# Recognition of RimM by a helical minibinder

The starting design was a 66-residue minibinder that laid two helices against the ribosome maturation factor RimM from Sphingomonadales. All structures here were modelled, and every effect on binding came from a calculation rather than an experiment.

Target sequence: MSDRSVTLAVIIGAHGVTGEVRLKLFTDGVDSLKAHKRFNDGALTLKSVRDGPNGAIARFAEIADRTAAERVRGTELTVPRDALPPLAEGEYYHADLIGLPAVSTEGEALGSVVAVENFGAGDVIEIERPTGKRFMVPMFAVPEWGERVVIDAAFVE

Starting binder sequence: SEEEEEEEDEEEREELRRRLRMRERLKRRYEEIRRKVTDSETREQLEKFLEKLDAAIRKYRRELAR

Co-folded model of the target and the binder:
């Protein structure tokens, strides 16, 4: 990424009426998010975060009621990259994968990575073909990533 | 505000159903791939993935039954 920011989560909706929001995490869990007090260049101040059955539930000082919480649906939670520990071998940030071109192990160009999801079984990347059609690939079937992701041909749709 | 809480609870349950259906679709897709994979290391990883996915599906089904 050429940017100095890394996305750690996205607000996917309101939770309750007091301003809590539901998060889709791009990190290992809520503890990774708790390591940061402020997000989005200081625009969001994390007050609390906990696990929920359908993602994490967080409270921000700037979001006081359900109306405000709904207004921020889709907001990405970002921190400066230098606020993150260096990556170990085999690790990646979700934001570093999104936008990368995808090719198969057989050399076929497949399109680009448009999302990273986790369905409870590990990370899965979503590839969008130039046609607009999408398919998903588990990260264990991606033997190489960097300037592009390489997809095991057996998992190509 | 009680009406708003009820709407939020139903939205939350609808999201849980969507997430369950997505995981079930993914499971079916990867079971089809399993029949074609011959590499033992890749097959082992796929089996582990499917096992964890099944556990997540059971968790979501249990939550929706409440």

Helix 1 began with polar contacts: binder E8 and E11 formed salt bridges with target R66, while binder E15 and R19 lay against target N54. Further along, binder M22, R23 and L26 surrounded the target's loop residue F119, with R23 also hydrogen-bonding to the backbone of target N118 and F119. Binder R29 paired with target E157, Y30 hydrogen-bonded to the backbone of target M136, and I33 met target F155.

On helix 2, binder T42, Q45 and L46 covered target F140 and F155 between them. Binder F49 rested among target A121, V124, P138 and F140, and binder K52 lay beside A121. Each mutant was built from, and compared with, the best design so far, called the incumbent.

## 1. R23I, L26M and R29N

With R23I, L26M and R29N in helix 1, predicted affinity fell. Binder I23 still touched target F119 but could not make the arginine's hydrogen bonds to the backbone. Binder M26 kept the leucine's contacts and also reached target V124. At position 29, asparagine offered target E157 only a hydrogen bond in place of a salt bridge. Losing that charge pair may have been costly, although the three changes could not be separated. The starting design remained the incumbent.

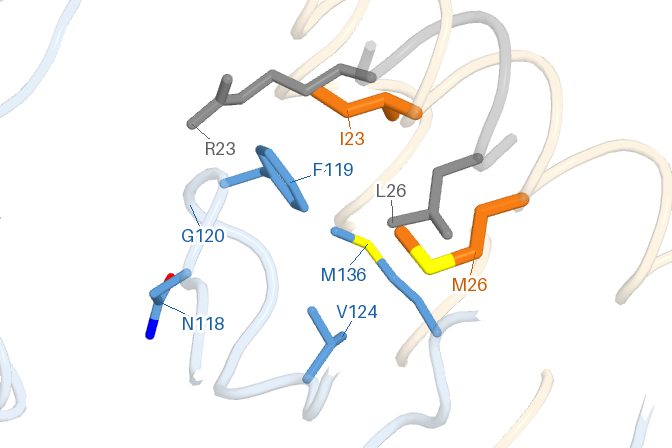
Binder changes L26M and R23I near target N118, F119, V124 and M136, with old side chains in gray, new ones in orange and target residues in blue. The close-ups each come from a single predicted structure, whose polar contacts are dashed; the text goes by what most predictions agree on, which may be fewer bonds.

## 2. R29H, F49V and E63W

The mutant carrying R29H, F49V and E63W was predicted to bind more weakly. It could not be placed reliably on the target, so only the old contacts offered clues. Histidine is shorter than arginine and mostly uncharged, making it a poor substitute opposite target E157. Valine would fill much less of the hydrophobic space that binder F49 occupied among target A121, V124, P138 and F140. Binder E63 had made no consistent contact. Either of the first two changes could plausibly account for the loss, and none of the three was kept.

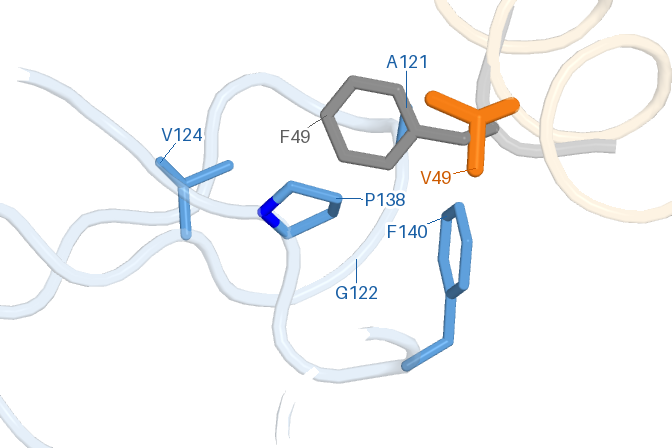
Binder change F49V with target A121, V124, P138 and F140.

## 3. E4Q, L16Y and R18A

Predicted affinity rose with E4Q, L16Y and R18A. Binder L16 had only grazed target P53 and N54, whereas the larger tyrosine settled against both. Aromatic rings often pair well with proline, which suggests one source of the gain. Neither Q4 nor A18 of the binder held a lasting contact. Nearby, binder R19 shifted to form a salt bridge with target E117, hydrogen-bond to the backbone of N118 and touch F119. That shift had also appeared in mutant 1, so it did not guarantee improvement. All three changes passed into the new incumbent.

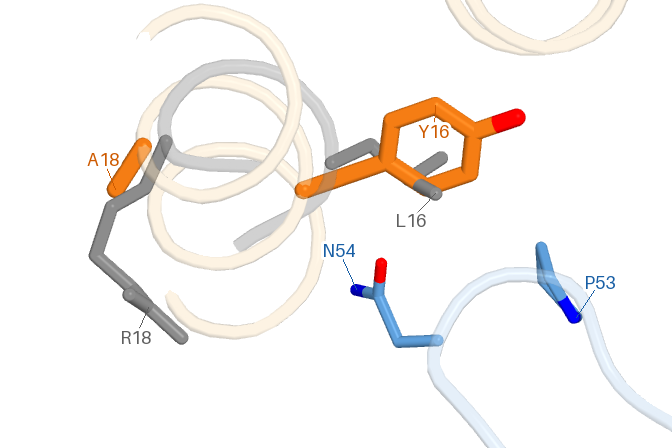
Binder changes L16Y and R18A, shown with target P53 and N54.

## 4. E12A, Q45Y and K52L

Combining E12A, Q45Y and K52L made predicted affinity fall sharply, and the model found no dependable binding arrangement. In the incumbent, binder E12 had a backbone hydrogen bond with target N54, binder Q45 lay against target F140, and binder K52 against target A121. The mutant replaced all three polar side chains with less polar ones of different shapes. The old contacts did not reveal which change was responsible, and the incumbent stood.

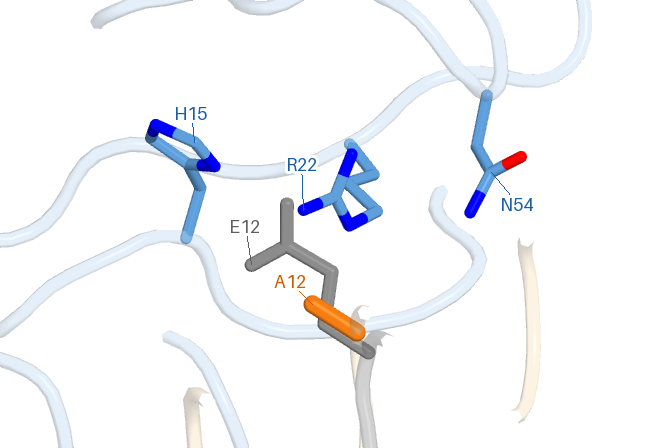
Binder change E12A near target H15, R22 and N54, with the mutant laid onto the earlier design's pose.

## 5. R23M and T42L

The pair R23M and T42L was predicted to bind more tightly. Binder M23 gave up the arginine's hydrogen bond to the backbone of target F119 but stayed against that residue, where a flexible, nonpolar chain is a natural partner for an aromatic ring. On helix 2, binder T42 had touched only target F155, while leucine reached both F155 and F140. Better hydrophobic coverage probably outweighed the lost hydrogen bond and the loss of contacts from binder E12 and Y16 to target N54. This mutant became the incumbent.

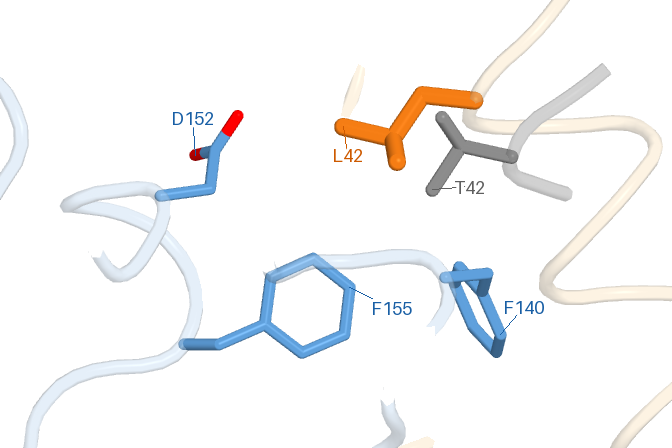
Binder change T42L with target F140, D152 and F155.

## 6. Q4M and Y16F

Predicted affinity was essentially unchanged by Q4M and Y16F. Binder Q4 had come to rest against target V17, and methionine lay against target R66 instead. Binder F16 preserved the ring contact with target P53 and also touched N54, suggesting that the tyrosine hydroxyl contributed little. Neither change was adopted.

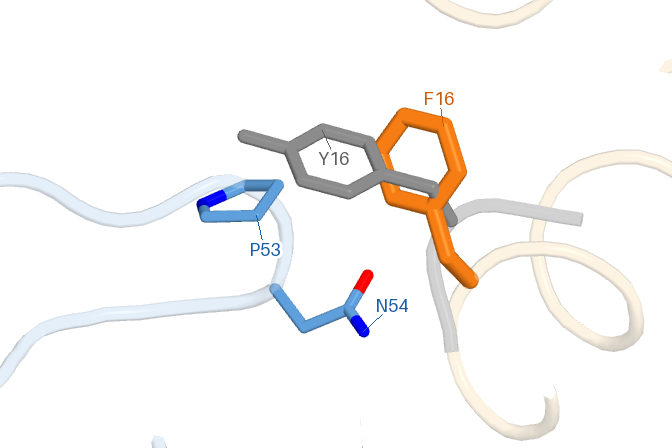
Binder change Y16F beside target P53 and N54.

## 7. E12Y

The single change E12Y was computed to be neutral. Glutamate and tyrosine at this helix 1 position both lay against target P53. With binder Y16 already on that proline, a second ring apparently had little to add, and the incumbent kept E12.

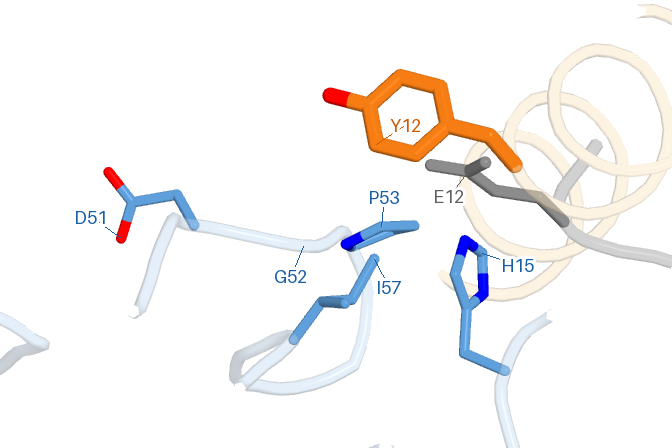
Binder change E12Y with target H15, G52, P53 and I57.

## 8. Y30F

With Y30F alone, predicted affinity was higher. Binder Y30 had hydrogen-bonded to the backbone of target M136 while its ring lay against target P138 and F155. Phenylalanine retained the ring contacts and lost the hydrogen bond. A hydroxyl at an interface must repay the cost of leaving water, and in these hydrophobic surroundings it may have failed to do so, or may have constrained the ring's position. F30 was carried into the new incumbent.

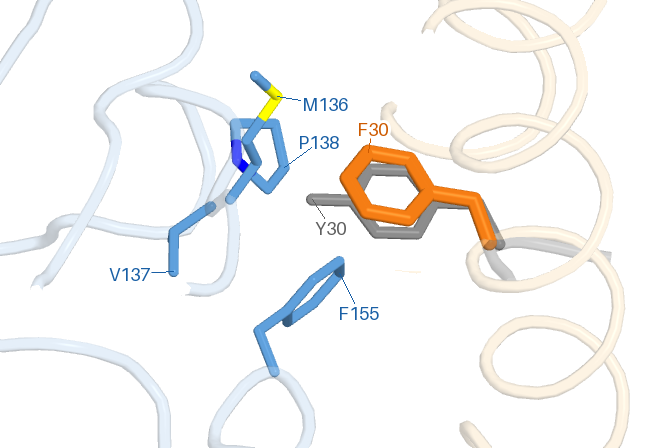
Binder change Y30F with target M136, V137, P138 and F155.

## 9. Y60F

Y60F left predicted affinity about where it was. Both rings, late in helix 2, only brushed target P53, so removing this hydroxyl probably altered little at the interface. Binder F30 lost its contact with target F155 in this model without evident cost. The incumbent was retained.

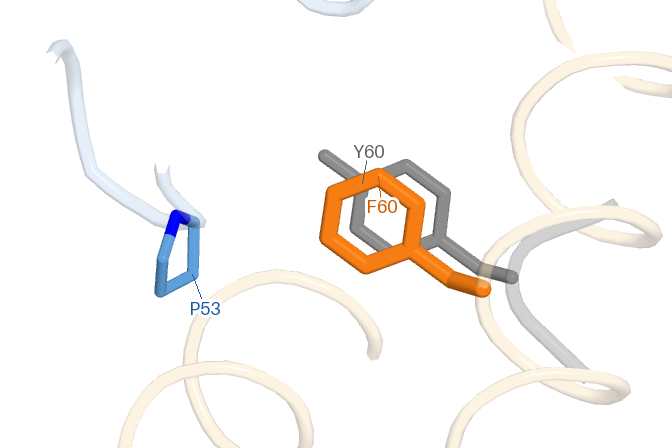
Binder change Y60F near target P53.

## 10. Q45A

The Q45A mutant was predicted to bind about as tightly as the incumbent. Alanine still touched target F140, implying that the useful contact came from the base of the binder side chain and that the glutamine amide was dispensable. The change was not carried forward.

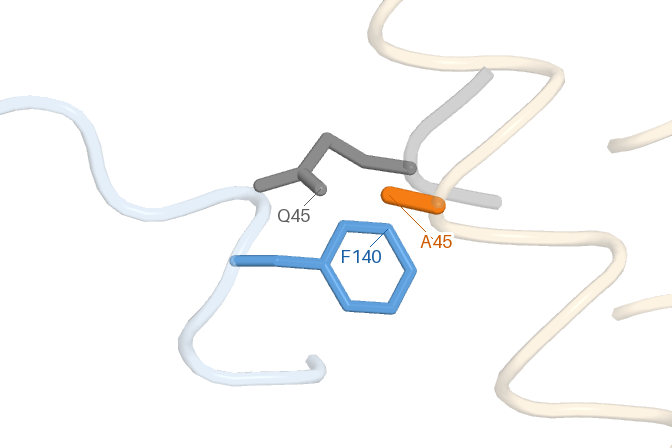
Binder change Q45A beside target F140.

## 11. E11F, I33F and L42I

Together, E11F, I33F and L42I were computed to be unfavorable. Binder E11 had by now formed a salt bridge with target R22, which phenylalanine reduced to a nonpolar contact. Binder L42 had spanned target F140, A141 and F155, but the β-branched isoleucine reached only F155.

Binder F33 touched target F155 as I33 had, yet binder F30 lost that contact, and binder R29 lost its hydrogen bonds to the backbone of target M136 and F155. The bulkier ring may have displaced its neighbors. A few new contacts elsewhere did not compensate, and the mutant was discarded with no single cause established.

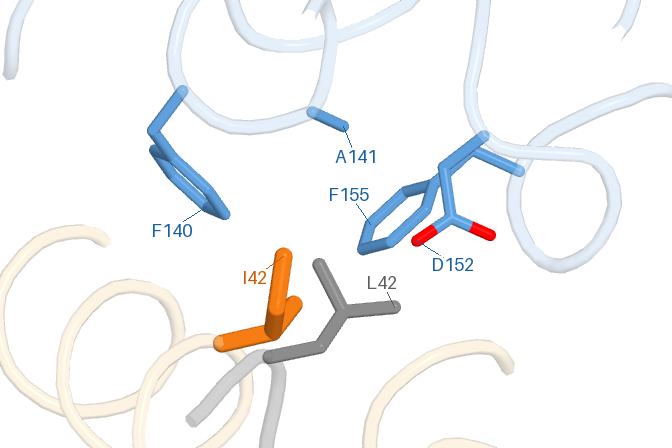
Binder change L42I with target F140, A141, D152 and F155.

## 12. A56P

Predicted affinity held steady with A56P. Alanine and proline alike made only glancing contact with target F119, and binder L53 gained a contact with target A121. Proline usually strains a helix, so this result was no assurance that the binder would fold as well. The incumbent kept A56.

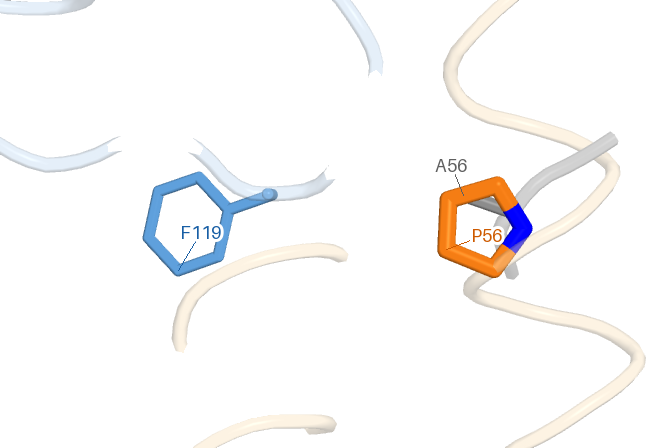
Binder change A56P near target F119.

## 13. K59R

K59R made no appreciable difference to predicted affinity. The change conserved a positive charge at a helix 2 position where neither side chain engaged the target consistently. Binder R19 gained hydrogen bonds to target N54 and the backbone of P53, with no net benefit. The incumbent stayed.

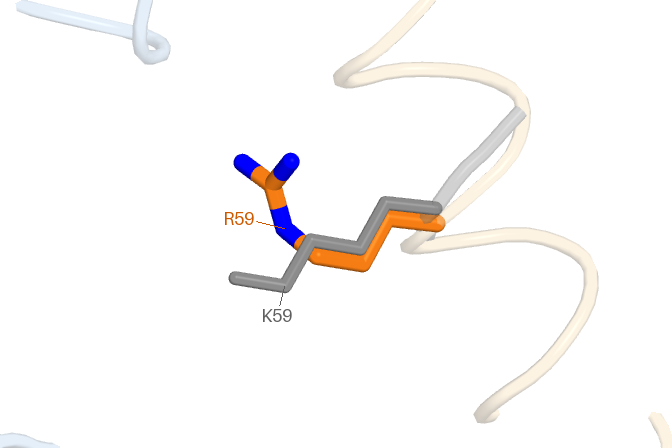
Binder change K59R, with no target residue close enough to be drawn.

## 14. Y60D

For Y60D, predicted affinity was again similar to the incumbent's. Aspartate gave up the tyrosine's faint contact with target P53, while binder R19 traded its salt bridge with target E117 for a hydrogen bond to the P53 backbone. Tolerance of both phenylalanine and aspartate suggested that binder position 60 contributed little to recognition. Y60 was kept.

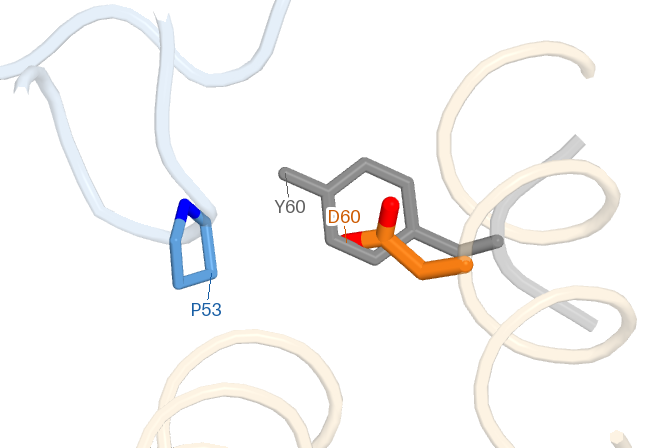
Binder change Y60D near target P53.

## 15. M23R, Q45A and K59R

Predicted affinity was lower with M23R, Q45A and K59R. Binder A45 still touched target F140, and R59 stayed clear of the target. Since each of those changes had been neutral alone, M23R was the likeliest cause.

Arginine restored the hydrogen bond to the backbone of target F119, but binder R19 lost its own to the backbone of N118. The two arginines may have competed for this loop, or the charge may have been costly to place beside F119. The incumbent retained M23.

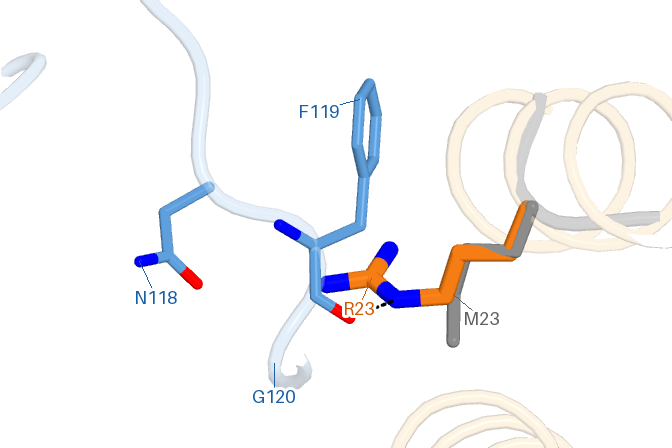
Binder change M23R with target N118, F119 and G120.

## 16. E12K, R29V and Q45I

The mutant with E12K, R29V and Q45I was predicted to bind much more weakly. Binder V29 still touched target E157 but lost both the salt bridge and the hydrogen bonds to the backbone of target M136 and F155. Binder R25 paired with E157 instead, evidently without making up the deficit.

The charge reversal at binder position 12 loosened contact with target P53, and the salt bridge from binder E8 to target R66 disappeared. Binder I45 remained against target F140. Damage to polar contacts at both ends of helix 1 probably explained the large fall, and the mutant was set aside.

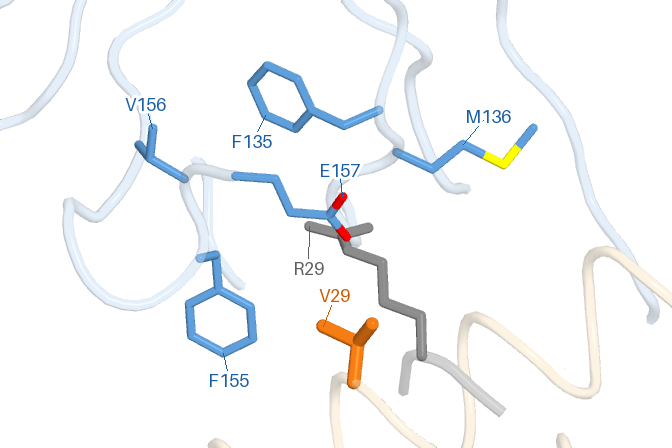
Binder change R29V with target M136, F155 and E157.

## The resulting design and what RimM favors

The best design was mutant 8, carrying E4Q, L16Y, R18A, R23M, Y30F and T42L. Its interface was modelled with confidence, and its predicted affinity was far higher than that of the starting design.

Final binder sequence: SEEQEEEEDEEEREEYRARLRMMERLKRRFEEIRRKVTDSELREQLEKFLEKLDAAIRKYRRELAR

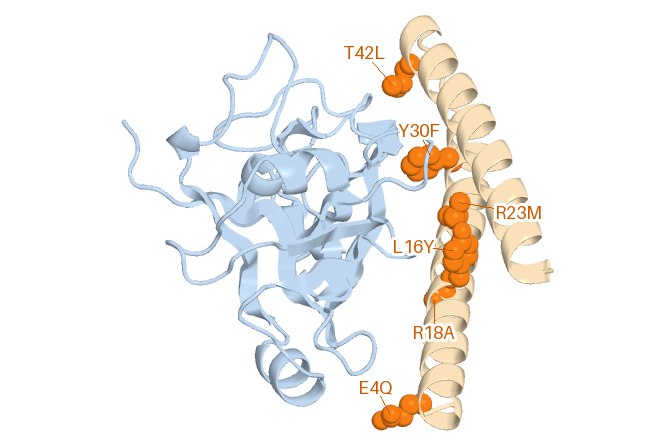
The whole final complex, with the target in pale blue, the binder in pale orange and side chains that differ from the start as orange spheres.

The predictions favored a hydrophobic center. Binder M22, M23 and L26 covered target F119, while F30, I33, L42, L46 and F49 covered the surface formed by target P138, F140 and F155. The clearest preference was for phenylalanine over tyrosine at binder position 30. Methionine over arginine at 23 was also well supported. Leucine at 42 and an aromatic ring at 16, against target P53, were favored only in combination with other changes.

Around that center, the predictions favored complementary charges: binder E8 with target R66, E11 and E15 with target R22, R19 with target E117, and R29 with target E157 and the nearby backbone. Every mutant that replaced R29 had lower predicted affinity, although each carried other changes too. Binder positions 56, 59 and 60 tolerated what was tried, as did 45 with alanine and 12 with tyrosine.

The predictions argued against hydroxyl or charged groups at binder positions 30 and 23, even where these supplied a hydrogen bond. Less conclusively, they argued against replacing R29, shrinking F49, placing a β-branched residue at 42, or stripping the acidic residues from the early part of helix 1.